A binder for this site on SixA, a phosphohistidine phosphatase from Anaerobiospirillum, had to cover a small nonpolar patch set among charged side chains, most of them acidic. Burying nonpolar surface is generally favourable, but taking water away from a carboxylate is costly unless a polar partner replaces it.

The target sequence was: MKIIVMRHGDAMFSGGDRILSPRGEQEARLTGMKLASVLNISRIISSPKQRAVRTAEVVRSLLRGRNIPEIEILPELSPEGDTRAVVDFLEATAGKDDNVLLVSHIPQVVNLSYAFCNRDQDFPAFYTAAALVLSRDEGSERFHACNFYQPAGEGEIQDHL

The starting design, a helical minibinder of 66 residues, was: SENYERALKLAFILIRRFRKKFGRKLSKDEKKEVIRDVLRIGKETPDNDKEWRKRIAEYARKFLEQ

A model of the two together, with the target as the first chain:
Amino acid sequence: MKIIVMRHGDAMFSGGDRILSPRGEQEARLTGMKLASVLNISRIISSPKQRAVRTAEVVRSLLRGRNIPEIEILPELSPEGDTRAVVDFLEATAGKDDNVLLVSHIPQVVNLSYAFCNRDQDFPAFYTAAALVLSRDEGSERFHACNFYQPAGEGEIQDHL
Amino acid sequence: SENYERALKLAFILIRRFRKKFGRKLSKDEKKEVIRDVLRIGKETPDNDKEWRKRIAEYARKFLEQ
């Protein structure tokens, strides 16, 4: 099972719930193309905020094949959402072969990343549309961070063993 | 009390997920049963997060199964 923790792209004010900016659209596309090229995403779960939903839609639009997942909304992925509740829900409902994209916000993306994996690793700050890939081997209880994708490239993950 | 709150939150998420997946709202009695079952699993697996996750996953799979 893999979990992809992604921050929404750059957002702008629009008189209500902030929307994804033109720069945010491009950021989501760049990170999404990298994710689509290396992963078979089987579930997409987003915060209800428009900027997160639109980021998820951009990534979804880049997926290929017959079984492209619909976007699930999980209120607990909101910026101040209950991180443990998200972890418990995924552990209860995700299969061993699922690759699950989570689209969320600061600080939740950081909280989720450390809640899934041991604190033996450091990864870069989550700028807009950054995505951390977490992987768990069969029989392991915890995830480990294996890739950090950004619109411009890849970030470095440090192991503290 | 932390385990109680954790289990209660999960029960409500599962109930909300059921409505979205099946297009049917659980009755008040059905909701009480889900909450009772999830809380019971928590009580039966004190300080054993691995066993709690295993049993919760089995319950959730059956509850949300087609």
């Amino acid at each position: 099972m893999k979990i992809i923790v992604m921050r929404h792209g750059d957002a702008m004010f629009s008189g209500g719930d902030r929307i994804l900016s033109p720069r945010g659209e491009q950021e989501a596309r760049l990170t999404g193309m990298k994710l689509a090229s290396v992963l078979n995403i089987s579930r997409i779960i987003s915060s209800p905020k428009q900027r997160a939903v639109r980021t998820a839609e951009v990534v979804r639009s880049l997926l290929r094949g017959r079984n492209i997942p619909e976007i699930e909304i999980l209120p607990e992925l909101s910026p101040e959402g209950d991180t443990r509740a998200v972890v418990d829900f995924l552990e209860a409902t995700a299969g061993k072969d699922d690759n699950v994209l989570l689209v969320s916000h600061i600080p939740q993306v950081v909280n989720l990343s450390y809640a899934f994996c041991n604190r033996d690793q450091d990864f870069p700050a989550f700028y807009t549309a950054a995505a951390l890939v977490l992987s768990r081997d069969e029989g392991s209880e915890r995830f480990h961070a294996c890739n950090f994708y950004q619109p411009a490239g890849e970030g470095e993950i440090q192991d503290h063993l | 009390s932390e385990n109680y709150e954790r289990a209660l939150k999960l029960a409500f998420i599962l109930i909300r997920r059921f409505r979205k997946k099946f297009g049917r709202k659980l009755s008040k009695d059905e909701k009480k049963e889900v909450i009772r079952d999830v809380l019971r699993i928590g009580k039966e697996t004190p300080d054993n997060d691995k066993e709690w996750r295993k049993r919760i996953a089995e319950y959730a799979r059956k509850f949300l199964e087609q």

All structures and binding outcomes described here were predicted by computer, not measured.

From its first helix, the binder laid L10, I13 and R17 against target F89, while R6, K9, R16 and R17 formed salt bridges with target D88, D82, E76 and E72, respectively. Its third helix rested on target D88, E91 and A92. Each mutant was built on, and compared with, the best design so far, called the parent. All swaps were in the binder.

The first swap, L10M, replaced a leucine that lay against target F89. Relative to the parent, predicted binding deteriorated, and the mutant could not be placed reliably on the target. Methionine is also nonpolar, so the branched, less flexible shape of leucine may have mattered beside the ring.

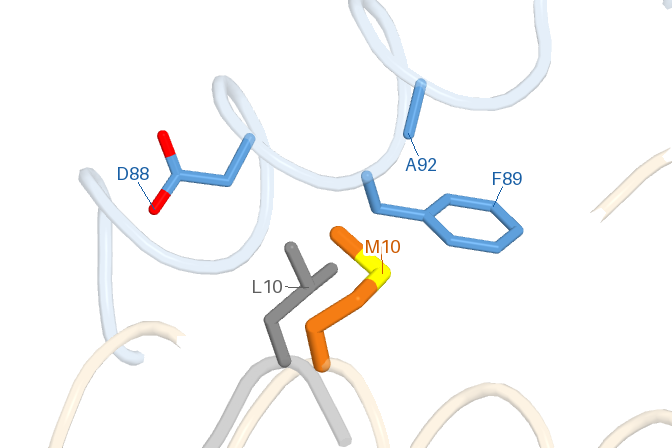
L10M near target D88, F89 and A92, with the old side chain gray, the new one orange and target residues blue. Dashes in these pictures mark polar contacts in a single prediction; a bond that most other predictions lack is treated as absent in the text.

L10R+W52Y changed the same leucine along with a third-helix tryptophan that rested on target D88. In this mutant, the modelled interaction was disfavoured, and no dependable binding arrangement emerged. A charge beside target F89 was a plausible liability, but the two swaps could not be judged apart.

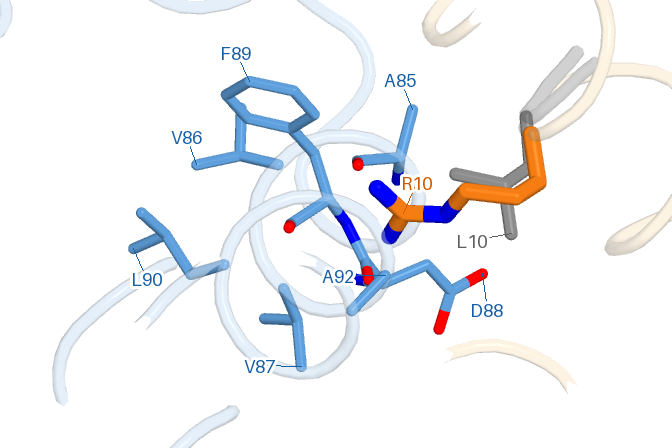
L10R, laid onto the parent's pose, with target A85, V86, V87, D88, F89, L90 and A92.

D49E lengthened an acidic side chain in the third helix that had no steady contact with the target. The prediction came out far better, and the mutant became the parent. Binder E49 now lay near target D88, a pairing of like charges that would ordinarily repel, so the contacts did not explain the gain.

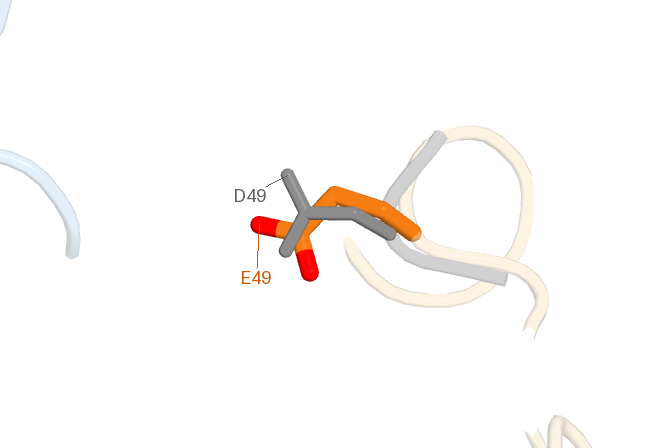
D49E, with no target residue close enough to be drawn.

Through W52F, the binder exchanged the tryptophan on target D88 for a smaller aromatic residue. Its predicted affinity fell sharply, and its position on the target became uncertain. Phenylalanine lacks the breadth and the NH group of the indole ring, though neither loss could be established as the cause.

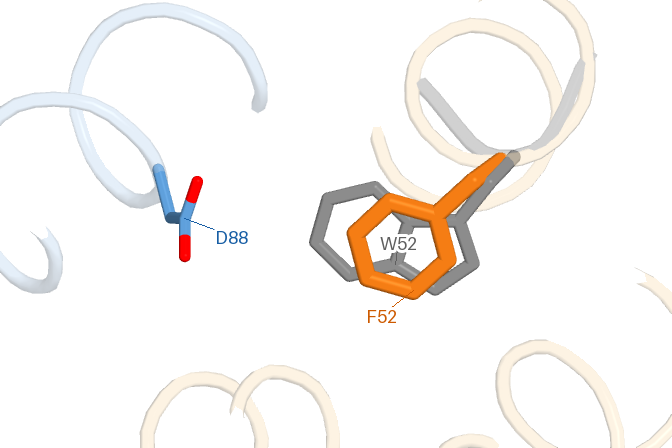
W52F, laid onto the parent's pose, with target D88.

E2Q+K9R altered two first-helix residues that formed salt bridges in this parent, E2 with target R84 and K9 with target D82. With both swaps introduced, binding was expected to weaken greatly. No trustworthy pose remained to show whether the missing negative charge, the bulkier positive group or both were responsible.

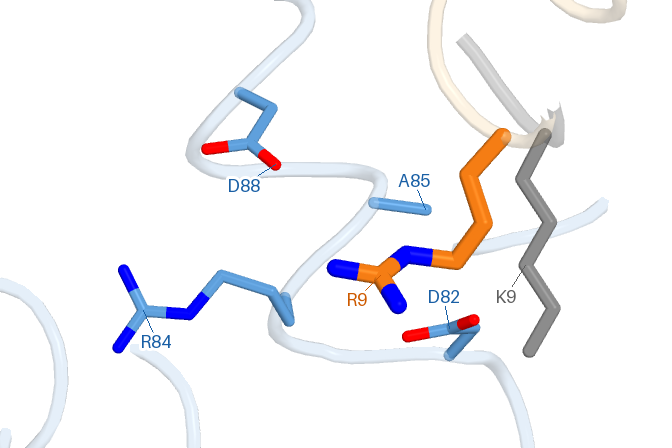
K9R with target D82, R84, A85 and D88.

F12N put a small polar amide in place of a first-helix phenylalanine that made no consistent target contact. Compared with the parent, computed binding improved greatly, and the swap was carried forward with D49E. N12 had no steady partner either, but binder K50 gained a contact with target E141. The effect was probably indirect, perhaps a change in how the helices sat.

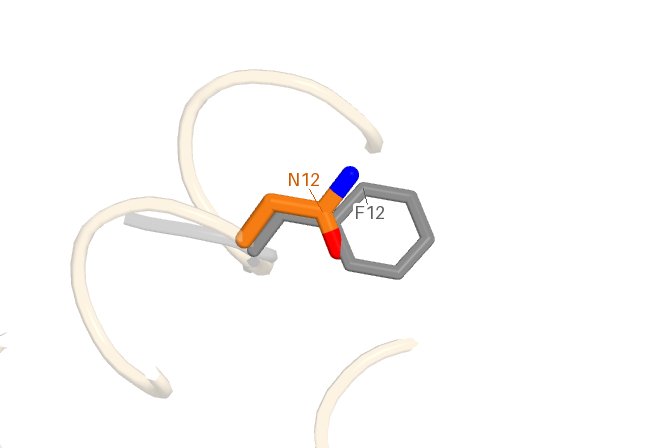
F12N, with no target residue near enough to be shown.

R53H replaced a third-helix arginine that formed a salt bridge with target D88 and leaned on E91. Under this swap, the predicted interaction was strongly disfavoured. H53 still touched target E91 and hydrogen-bonded to D88, but binder L14, R17 and A60 lost their packing against target F89, E72 and A92, respectively. In this parent, the salt bridge may have helped to seat the wider interface.

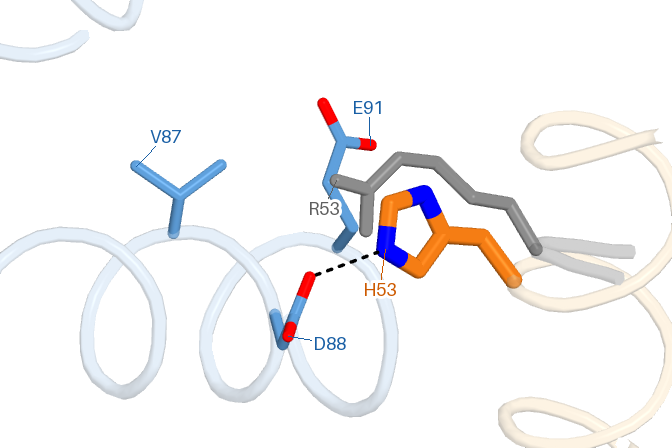
R53H with target V87, D88 and E91.

R17Y+L39V changed two helices. Binder R17 had touched target F89 and paired with E72, but also lay near the positive target R43; L39, in the second helix, had no regular contact. The predicted verdict was better, and both swaps joined the parent. Y17 lay against target F89 and T93, while V39 found no partner, and binder K9 and A60 lost packing on target D82 and A92. A neutral ring plausibly suited F89 and avoided repulsion from R43, although a contribution from V39 could not be excluded.

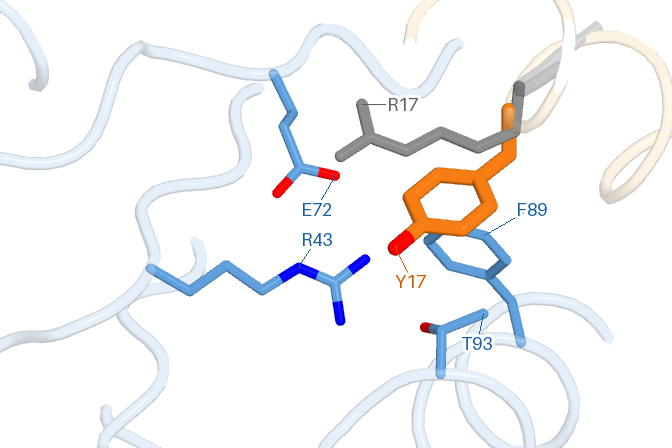
R17Y with target R43, E72, F89 and T93.

With Y17D, the tyrosine on target F89 and T93 gave way to a short acid. The binder's computed affinity fell steeply. D17 still touched target F89 but no longer reached T93, and its charge sat near target E72. Lost ring surface and repulsion probably outweighed a new hydrogen bond from binder K20 to the backbone of target I73.

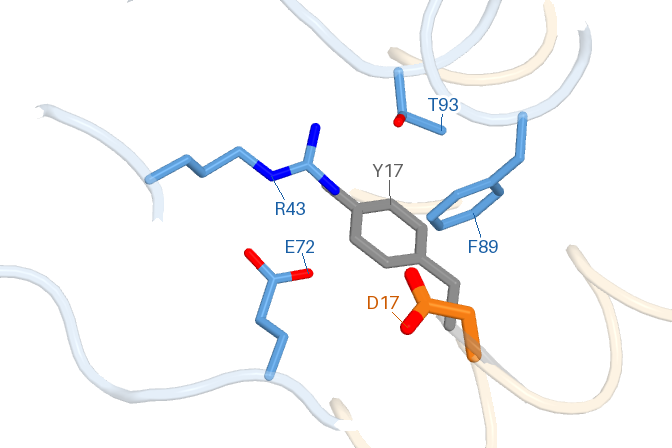
Y17D with target R43, E72, F89 and T93.

E2D shortened a glutamate that by now only grazed target R84. Once it was introduced, predicted binding stayed about the same, and the parent was retained. D2 had no steady contact, and binder E49 was no longer close to target D88. So marginal a contact at position 2 apparently left little to lose.

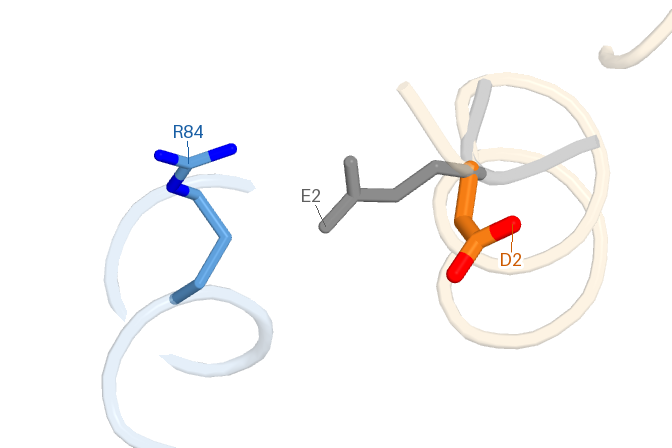
E2D with target R84.

K9D reversed the charge of the lysine paired with target D82. Against the parent, modelled binding deteriorated. D9 remained near that aspartate, so an attraction had probably become a repulsion.

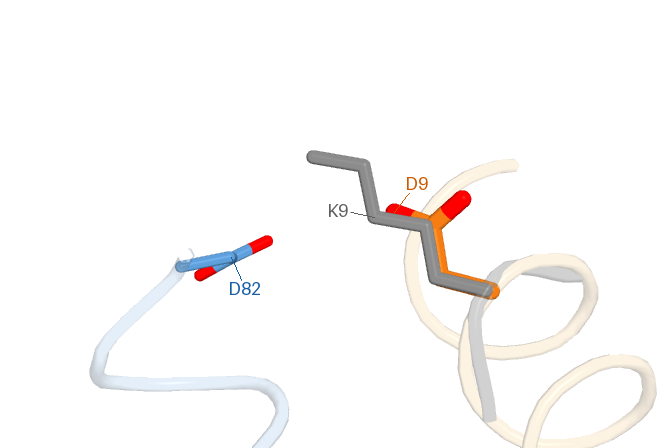
K9D with target D82.

K9A cut the same lysine, the partner of target D82, back to a methyl group. The predicted interaction was essentially unaffected, and the parent kept K9. A9 only brushed target D82 and A85. The salt bridge thus seemed dispensable, suggesting that K9D had suffered from the added negative charge more than from the missing positive one.

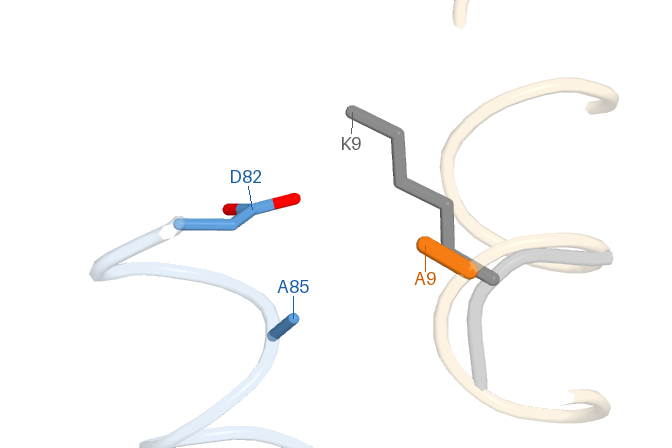
K9A with target D82 and A85.

W52S replaced the tryptophan on target D88 with a small hydroxyl-bearing residue. The computed result was no real difference, and W52 stayed. S52 made no lasting contact, and binder E49 ceased to lie near target D88, which may have offset the loss. A simple need for a large ring could not explain both this result and W52F, although the two had different parents.

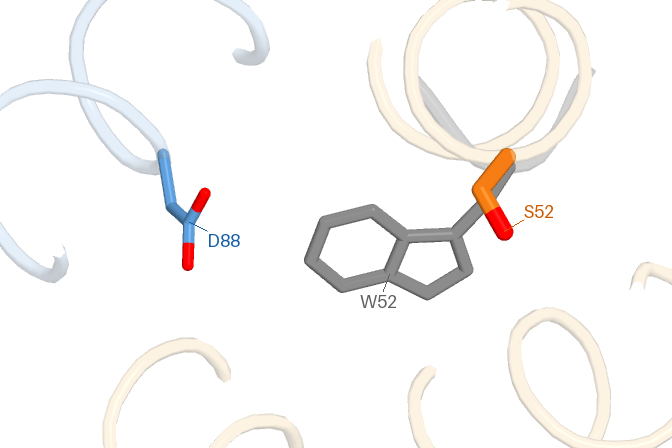
W52S with target D88.

In L10F+A60D, the binder was modified at the leucine lying on target D88 and F89, and at a third-helix alanine that just reached target A92. Predicted affinity dropped a long way, and the complex could not be modelled with confidence. Crowding at position 10 or a charge against nonpolar A92 could each have contributed.

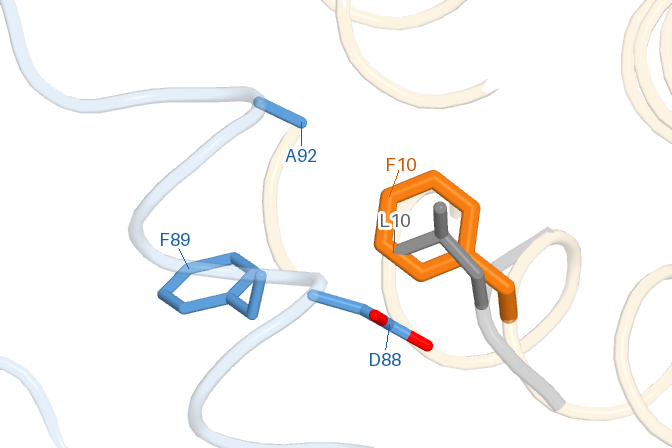
L10F with target D88, F89 and A92.

R6Y replaced a first-helix arginine that formed a salt bridge with target D88 while lying against the like-charged R84. With tyrosine there, binding was predicted to weaken. Y6 touched target R84, A85 and D88, and hydrogen-bonded to D88 and the R84 backbone. However, binder L10 and L14 came off target F89, and I13 off target A85. The local gains were apparently paid for with more valuable nonpolar packing.

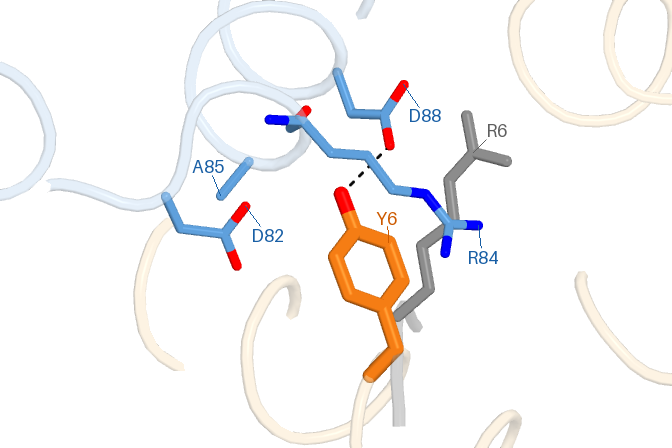
R6Y with target D82, R84, A85 and D88.

N3L+Y17R changed a first-helix asparagine with no steady contact and returned the tyrosine on target F89 and T93 to arginine. Relative to the parent, expected binding declined. L3 found no partner, while R17 touched target F89 and regained both its bridge to target E72 and its proximity to target R43; binder A60 settled back on target A92. This supported a preference for tyrosine, though the second swap prevented a clean comparison.

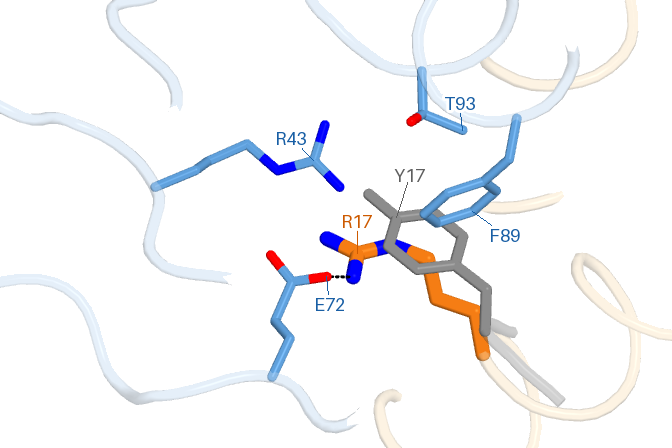
Y17R with target R43, E72, F89 and T93.

I13Y placed a ring where a first-helix isoleucine had fitted against target E76, A85 and F89. Under this swap, the computed interaction was disfavoured. Y13 touched target L74, P75, E76 and F89 and hydrogen-bonded to E76, while binder K9 gained a bridge to E76 and R53 a contact with target V87. Yet binder R16 lost target P75 and E76, and L14 lost target F89. The larger residue seemed to displace useful neighbours.

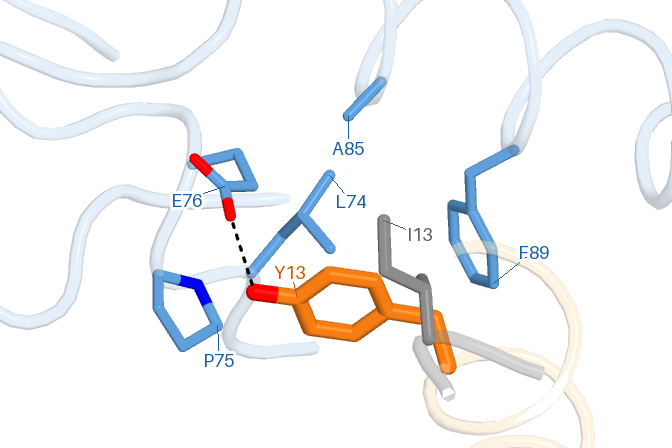
I13Y with target L74, P75, E76, A85 and F89.

R53H was then made in the parent carrying R17Y+L39V, where the arginine rested on target E91 without a salt bridge to D88. The prediction was better, and the swap was kept. H53 lay against both target residues and hydrogen-bonded to D88. The likely difference from the earlier attempt was that histidine now added a polar contact, whereas before it had replaced a salt bridge.

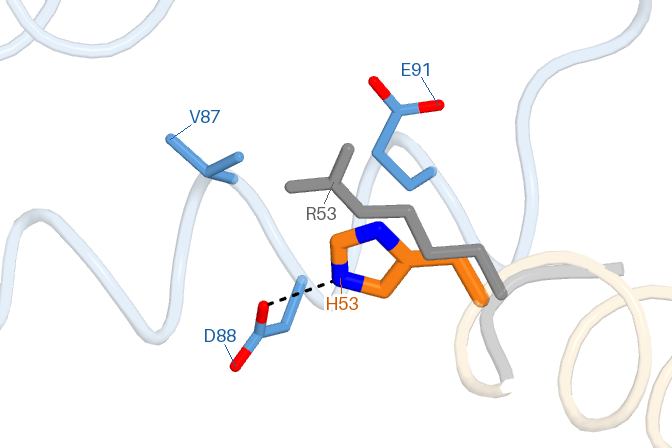
R53H in the later parent, with target V87, D88 and E91.

The best design overall carried F12N+R17Y+L39V+D49E+R53H. It was predicted to bind far better than the starting design, with a confidently modelled interface.

Its sequence was: SENYERALKLANILIRYFRKKFGRKLSKDEKKEVIRDVVRIGKETPDNEKEWHKRIAEYARKFLEQ

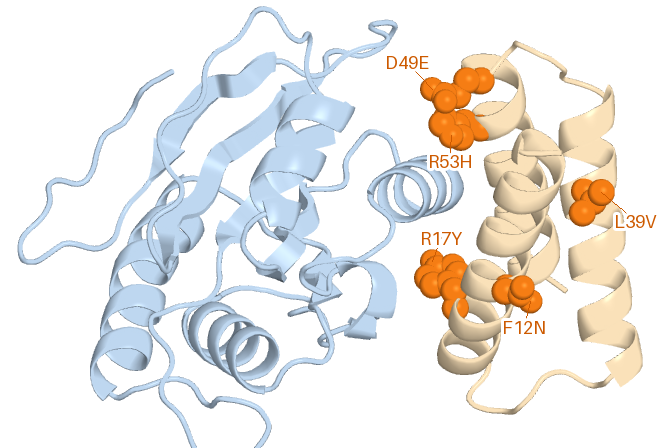
The final complex, with the target pale blue, the binder pale orange and side chains that differ from the start as orange spheres.

The predictions favoured a binder that covered target F89 with aliphatic side chains at positions 10, 13 and 14, and with a tyrosine at 17 that also reached target T93. Every mutant that replaced L10 fared worse, although only methionine was tried alone. Binder I56 and A57 covered target A92. Around this nonpolar centre, binder R6 and R16 paired with target D88 and E76, and histidine at 53 suited target D88 and E91, but only in the parent whose R53 lacked a salt bridge. Glutamate at 49 and asparagine at 12 brought large predicted gains that their own contacts did not explain.

In a later parent, binder positions 9 and 52 each tolerated a small side chain, though phenylalanine at 52 had earlier been costly. The predictions argued against acids at 9 and 17, where they faced target carboxylates, and against tyrosines at 6 and 13, whose new hydrogen bonds came with a loss of neighbouring contacts on target F89.